# Side-chain swaps in a nanobody against a bacterial ASCH domain-containing protein

The target was a bacterial ASCH domain-containing protein.

Target sequence: MKQATSPSVWWFEKNKEELPKVGDIAIVTDWNGNPKAIIRTTKVEIVKYKDITPEYAQLEGEGNKTLEYWKKVHWDYYTEEMNKFGEKPNEEMKIVCEYFETIW

Starting nanobody, numbered sequentially along the chain: QVQLVESGGGLVQAGGSLRLSCAASGSIANANRLGWYRQAPGKQRELVAAIDRDLILRYADSVKGRFTLSRDNAKNTVYLQMNSLKPEDTAVYYCNVLSSGNYWGQGTQVTVSS

Co-folded model of the target and the binder:
């Protein structure tokens, strides 16, 4: 089960949104929009992209759960969000490591 | 290039309901994030409701239980059902889709009279 998500700090700054906070509640849906779970944020860490660990990649649970896969997928993801502004990701960029637990 | 057109705004009495629609000119199925933001005069734009690629749906605390975000991927349309409206909900509501770029509509005015 996915237990973390990794938005960029850049995205929050560009959109003037507050970072997630411990205790925040969100709803996980299926593809059709039906609620499937309720999650609560348990920890928020700011980590440089280059410092993301294999343990974190496995916990987030994307693809084959390897760091190599995590880095590929997330580099592409950050590239998509930054391109509109003429910007590019880099190894020193800050990542929000938002951990959560399922509460329903 | 994706174009977003909002509709469904207007004037409504407190306690009433409105349904906002946002028609996209391209696919929204694989968007990194999509949803609604709002901006009242003299205030910063704030999140109302959004869903990301991980299918995590978040609402602002001020609208939880009253607003419902939904989408129809076949019609490339995002909806915001707004119930139990309050004067404090008065704002311009913007549709946002983050996909191959960061796209915003021009906004639709929602005015809630007391």
């Amino acid at each position: 089960m996915k237990q973390a998500t990794s938005p960029s700090v850049w995205w929050f700054e560009k959109n003037k949104e507050e970072l997630p906070k411990v205790g925040d509640i969100a709803i996980v849906t299926d593809w059709n929009g039906n609620p499937k779970a309720i999650i609560r944020t348990t920890k928020v860490e700011i980590v440089k992209y280059k410092d993301i660990t294999p343990e974190y990649a496995q916990l987030e649970g994307e693809g084959n759960k390897t760091l190599e896969y995590w880095k590929k997928v997330h580099w592409d993801y950050y590239t998509e969000e930054m391109n509109k502004f003429g910007e590019k990701p880099n190894e020193e960029m800050k990542i929000v490591c938002e951990y959560f637990e399922t509460i329903w | 290039q994706v174009q977003l057109v909002e509709s469904g705004g207007g004037l409504v009495q407190a306690g009433g309901s409105l349904r906002l629609s946002c028609a996209a000119s391209g696919s929204i199925a694989n968007a990194n994030r999509l949803g609604w933001y709002r901006q009242a005069p003299g205030k910063q734009r704030e999140l109302v409701a959004a869903i990301d690629r991980d299918l995590i749906l978040r609402y602002a605390d001020s609208v939880k239980g009253r607003f419902t975000l939904s989408r129809d991927n076949a019609k490339n349309t995002v909806y915001l059902q707004m119930n139990s409206l309050k004067p404090e909900d008065t704002a311009v509501y913007y549709c946002n889709v983050l996909s191959s770029g960061n796209y915003w509509g021009q906004g639709t005015q929602v005015t809630v009279s007391s």

All structures and binding outcomes below were predicted by computation, and none was measured.

## 1. L55V

Under L55V, interaction with the target was predicted to be strongly disfavoured. In CDR2, Leu55 had hydrogen-bonded backbone to backbone with the target's Thr29 and rested against Thr29, Asp30 and Trp31. The mutant could not be reliably placed, perhaps because valine's branching next to the backbone suited this site poorly. The starting design remained the reference.

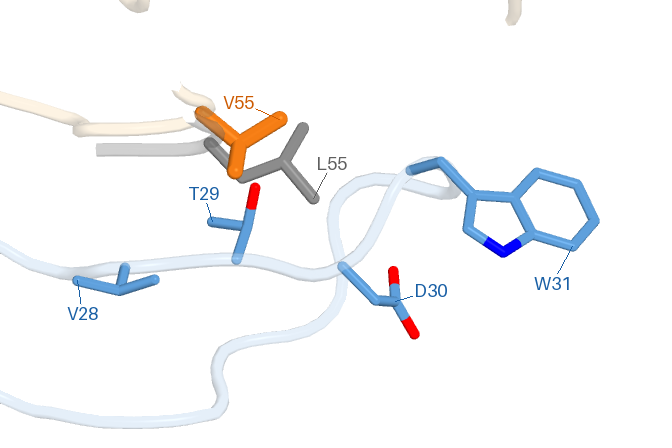
L55V beside target Thr29, Asp30 and Trp31, with the old side chain gray, the new one orange and target residues blue. Dashes in these pictures mark polar contacts in a single prediction; some don't hold up in repeat predictions, and the text doesn't count them.

## 2. L34V+N102Q

With L34V+N102Q installed, the nanobody was predicted to be a superior binder, and it became the reference. CDR1 position 34 made no lasting target contact either way. In CDR3, Asn102 had lain against the target's Phe85, whereas the longer Gln102 hydrogen-bonded to its Asn15. That bond may have helped, although neither swap was tested alone.

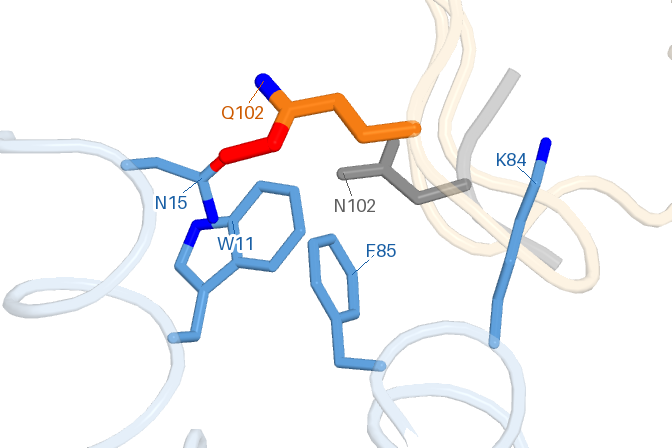
N102Q near target Trp11, Asn15, Lys84 and Phe85.

## 3. D54Y

With D54Y, the modelled complex seemed more loosely bound, and the swap was dropped. Asp54 in CDR2 had formed a salt bridge with the target's Lys2 and a hydrogen bond with its Thr5, despite sitting near its like-charged Glu62. Tyrosine merely leaned on Lys2 and Thr5. The lost polar bonds apparently outweighed both the relief of repulsion and new contacts with target Trp31 and Phe85 elsewhere.

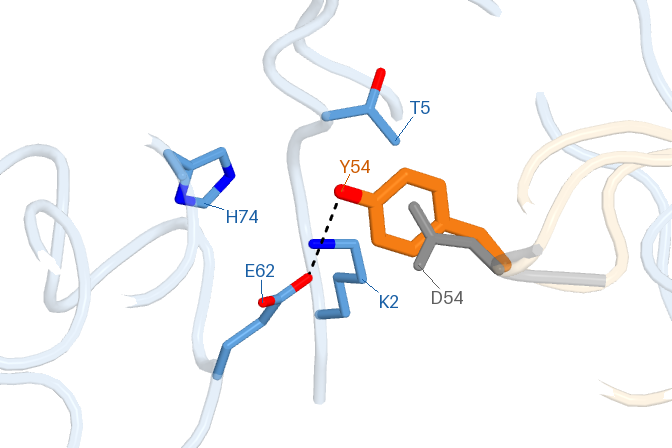
D54Y near target Lys2, Thr5 and Glu62.

## 4. D54R+I56V

Under D54R+I56V, predicted binding was heavily disfavoured, with no dependable pose, so the reference stood. Arginine reversed the charge that had paired with the target's Lys2. Valine shortened CDR2's Ile56, which had nestled against the target's hydrophobic Ile39 and Phe100. Either change could have been responsible.

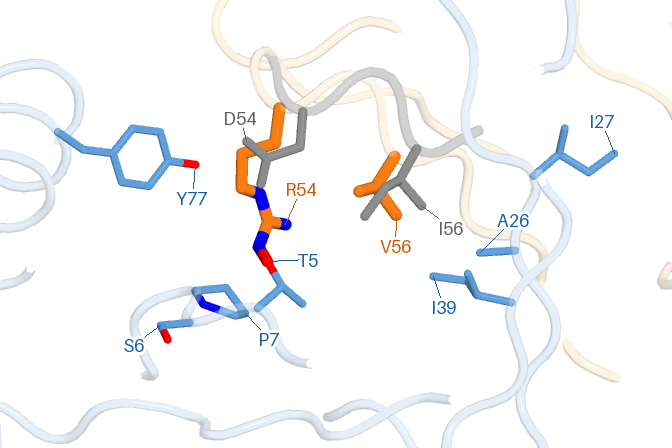
D54R+I56V among target Thr5, Ile27, Ile39 and Tyr77.

## 5. L55Y+R58A

With L55Y+R58A installed, the nanobody was expected to be a far inferior binder and was set aside. No credible complex emerged. Tyrosine put a bulky ring where leucine had met target Thr29, Asp30 and Trp31. Alanine removed the CDR2 arginine that had covered the target's Ala26 and formed a salt bridge with its Glu98. This mutant could not separate the two effects.

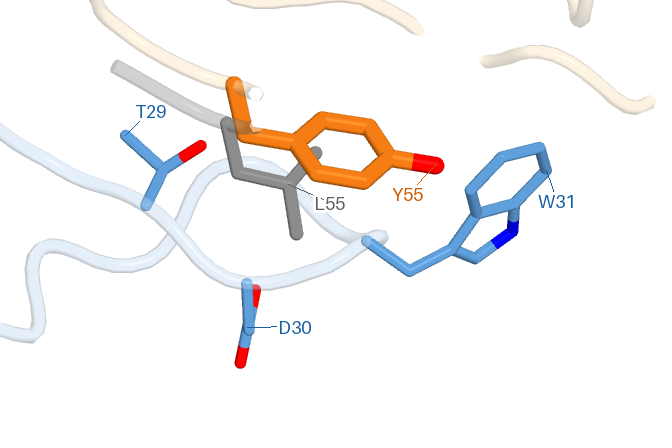
L55Y beside target Thr29, Asp30 and Trp31.

## 6. L57M+Y103F

With L57M+Y103F, the predicted complex seemed less tightly bound, and neither swap was kept. In CDR2, Met57 preserved leucine's backbone bond to the target's Ile27 and its packing against Ile27 and Thr29. In CDR3, Phe103 lacked the hydroxyl of Tyr103 and lost its hydrogen bond to the target's Lys84. That was the visible cost, though methionine may also have contributed.

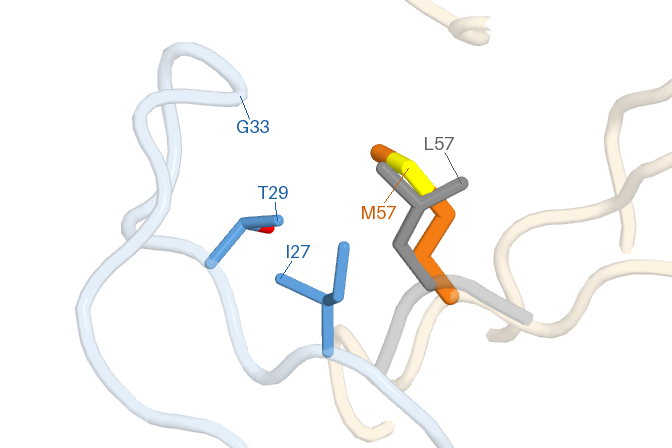
L57M beside target Ile27 and Thr29.

## 7. R53H+L57S

Under R53H+L57S, the computed interaction was sharply disfavoured, and the reference was retained. The mutant found no convincing binding position. Histidine, shorter and mostly neutral, was unlikely to reproduce the salt bridge from CDR2's Arg53 to the target's Glu80. Serine offered little to replace leucine's nonpolar cover over target Ile27 and Thr29.

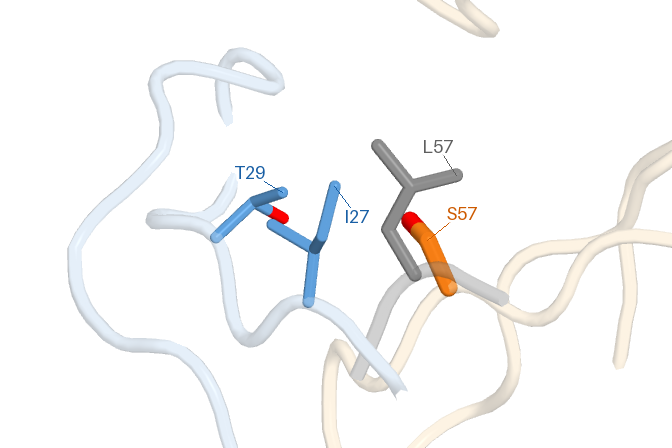
L57S beside target Ile27 and Thr29.

## 8. R33G+G101S

With R33G+G101S installed, the nanobody was predicted to be a much poorer binder, lacked a trustworthy pose and was discarded. Arg33 in CDR1 had lain against the target's Trp11 and paired with its Glu17, neither of which glycine could do. Gly101 in CDR3 had only grazed target Glu80 and Lys84. Losing arginine seemed the likelier cause, although serine might have distorted the loop.

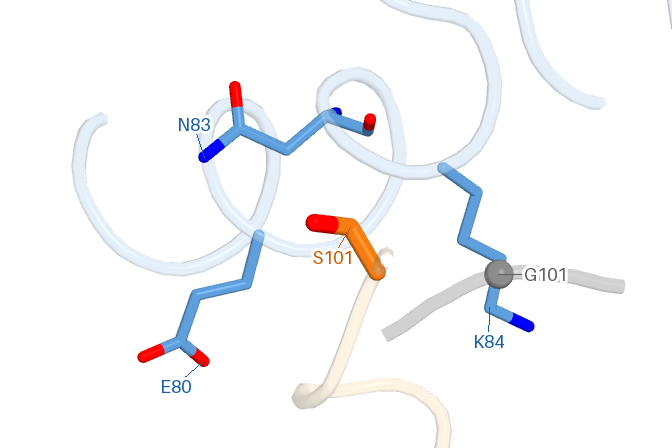
G101S near target Glu80, Asn83 and Lys84.

## 9. S99P

With S99P, the modelled complex seemed more tightly bound, and this mutant became the reference. Ser99 in CDR3 had held no persistent contact, whereas proline settled against the target's Lys84 and may have stiffened the loop. The gain came despite the loss of Gln102's bond to target Asn15, Arg58's packing on target Ala26 and a secondary bond from Leu55 to target Thr29.

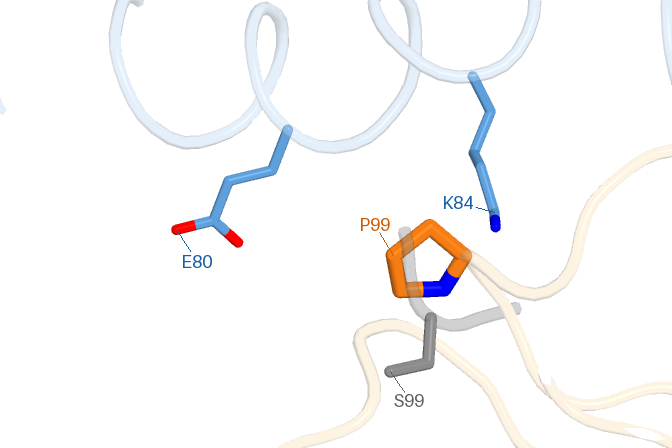
S99P near target Glu80 and Lys84.

## 10. V34L+L98S

Under V34L+L98S, interaction with the target was predicted to be favoured, and both swaps were carried forward. Position 34 returned to leucine, still without a stable target contact. In CDR3, Leu98 had pressed against the target's Trp11, whereas Ser98 hydrogen-bonded to it. A small polar partner plausibly suited this tryptophan, although Leu34 could have helped from within the fold.

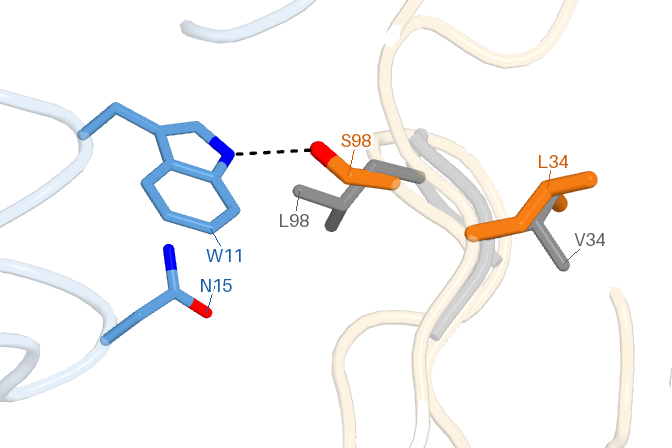
V34L+L98S with target Trp11 and Asn15.

## 11. L55G

With L55G installed, the nanobody was expected to be an inferior binder, so leucine was kept. Glycine maintained backbone bonding to the target's Thr29 but gave up the packing on Thr29, Asp30 and Trp31. The binder's Tyr59 and Gln102 also lost their contacts with target Ile27 and Phe85, respectively. Backbone pairing evidently could not replace the side chain.

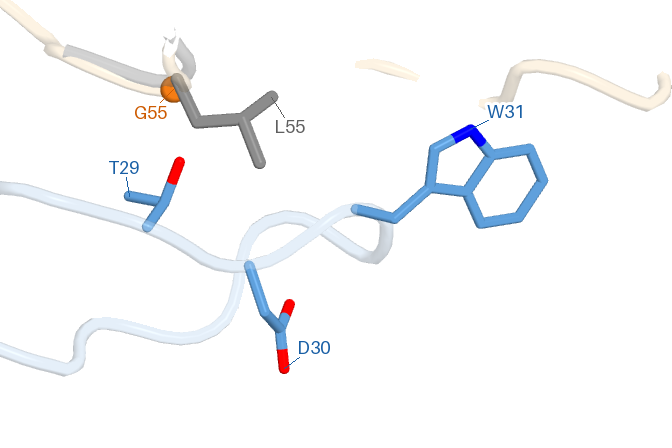
L55G beside target Thr29, Asp30 and Trp31.

## 12. L55Y+P99A

With L55Y+P99A, the computed complex seemed more loosely bound, and the reference was unchanged. Tyr55 retained the backbone bond and the packing on target Thr29 and Trp31, but not Asp30. Pro99 had by now rested on target Glu80 and Glu81, while alanine only brushed Glu80. Ser98's bond to target Trp11 also disappeared. That Tyr55 allowed a pose here cast suspicion on R58A in mutant 5, though the backgrounds differed.

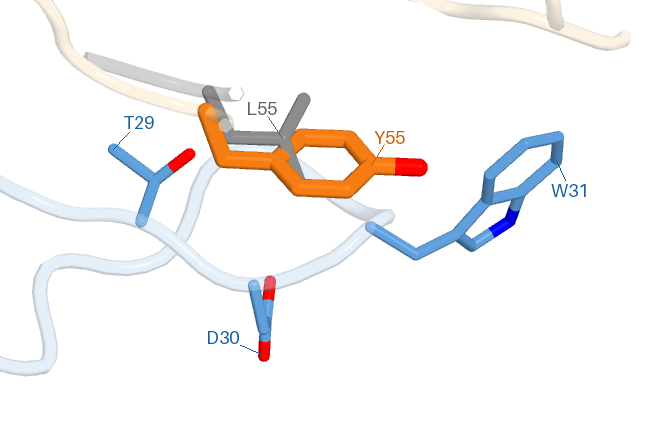
L55Y beside target Thr29, Asp30 and Trp31.

## 13. A29K+Y59D

Under A29K+Y59D, predicted binding was strongly disfavoured, and the pair was rejected. Ala29 in CDR1 had just reached the target's Trp31, and Tyr59 in CDR2 had lain against its Ile27. Neither charged replacement held a contact, and Leu57 lost its packing on target Thr29. Aspartate was probably a poor neighbour for the nonpolar Ile27, but lysine's share was unknown.

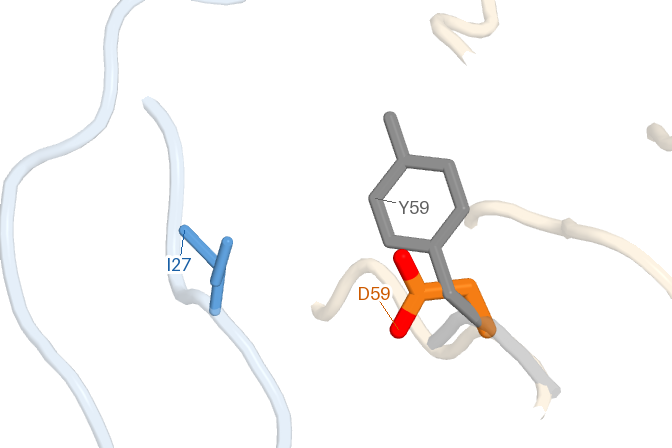
Y59D beside target Ile27.

## 14. L57M+S100V

With L57M+S100V installed, the nanobody was modelled as an inferior binder and was not pursued. Methionine again matched leucine's contacts with target Ile27 and Thr29. In CDR3, valine lost the bond from Ser100's backbone to the target's Lys84, perhaps by shifting the loop, and Ile56 parted from target Thr5. Both methionine mutants had thus lost a bond to Lys84, leaving methionine's own effect unresolved.

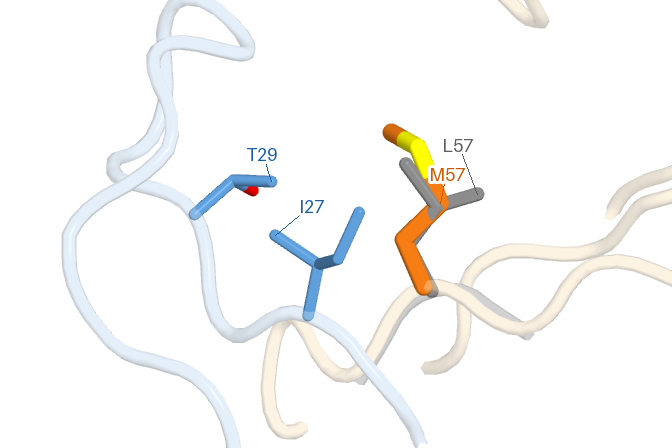
L57M beside target Ile27 and Thr29.

## 15. R53V

With R53V, the predicted complex seemed about as tightly bound, and the reference stayed. Valine kept arginine's packing on the target's Tyr77 but lost the salt bridge to its Glu80. Elsewhere, the binder's Lys64 gained a bond to the backbone of target Ile25, while Tyr59 and Ser98 lost their contacts. The salt bridge therefore appeared dispensable, which pointed tentatively to L57S in mutant 7.

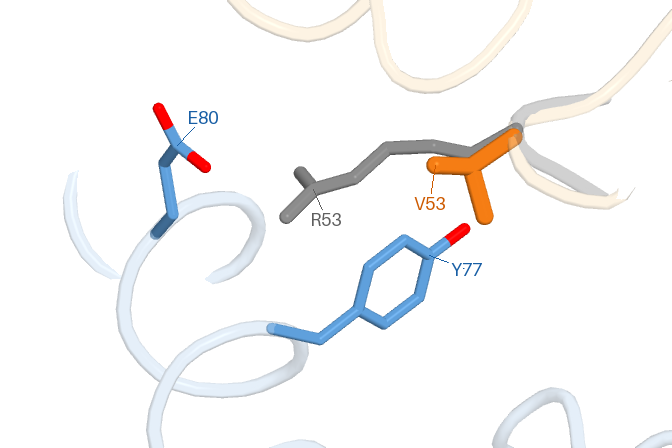
R53V near target Tyr77 and Glu80.

## 16. S98I

Under S98I, the interaction was predicted to be disfavoured, so serine was retained. Isoleucine exchanged the hydrogen bond to the target's Trp11 for packing against Trp11 and Glu81, and Gln102 lost touch with target Phe85. This single swap supported the inference that a small polar residue suited position 98 better than a bulky nonpolar one.

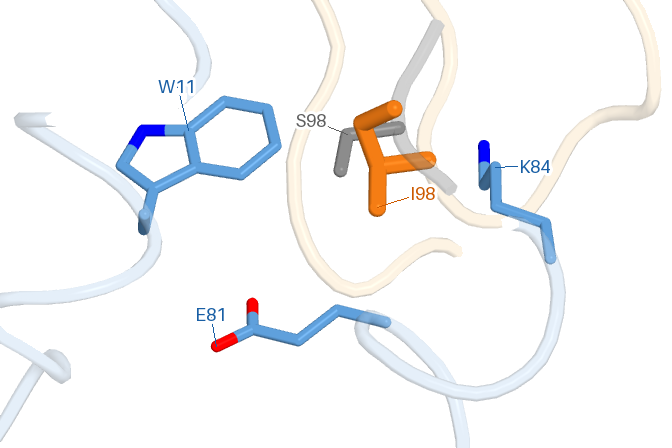
S98I near target Trp11, Glu81 and Lys84.

## The final design and the target's preferences

The best design was mutant 10, which differed from the start by L98S+S99P+N102Q, all in CDR3. It was predicted to bind far better than the starting nanobody, with moderate confidence in the modelled interface.

Final sequence: QVQLVESGGGLVQAGGSLRLSCAASGSIANANRLGWYRQAPGKQRELVAAIDRDLILRYADSVKGRFTLSRDNAKNTVYLQMNSLKPEDTAVYYCNVSPSGQYWGQGTQVTVSS

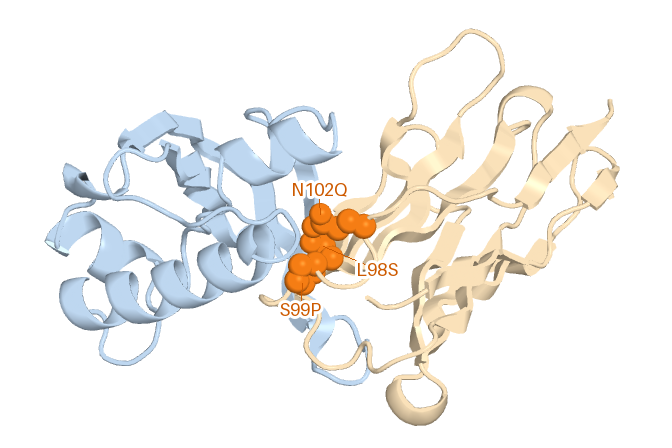
The final complex, with the target pale blue, the binder pale orange and side chains differing from the start as orange spheres.

The predictions favoured an intact CDR2, with Leu55 and Leu57 pairing by their backbones with the target strand at Thr29 and Ile27. Nonpolar Ile56 and Tyr59 added packing against target Ile39, Phe100 and Ile27. Around this core, the binder's Asp54, Arg58 and Arg33 met opposite charges at target Lys2, Glu98 and Glu17, respectively, although only Asp54 was tested alone. Position 53, against target Tyr77, accepted either arginine or valine.

In CDR3, the predictions favoured a small hydrogen-bonding residue at 98 for the target's Trp11 and proline at 99 against its Glu80 and Glu81. Ser100, bonded to target Lys84, and Gln102, against target Phe85, had weaker support from paired swaps.

The single swaps the predictions advised against were valine or glycine at 55, tyrosine at 54 and isoleucine at 98. Paired swaps also cautioned against removing Arg33 or Arg58, reversing the charge at 54, or placing small polar or charged side chains beside the target's Ile27.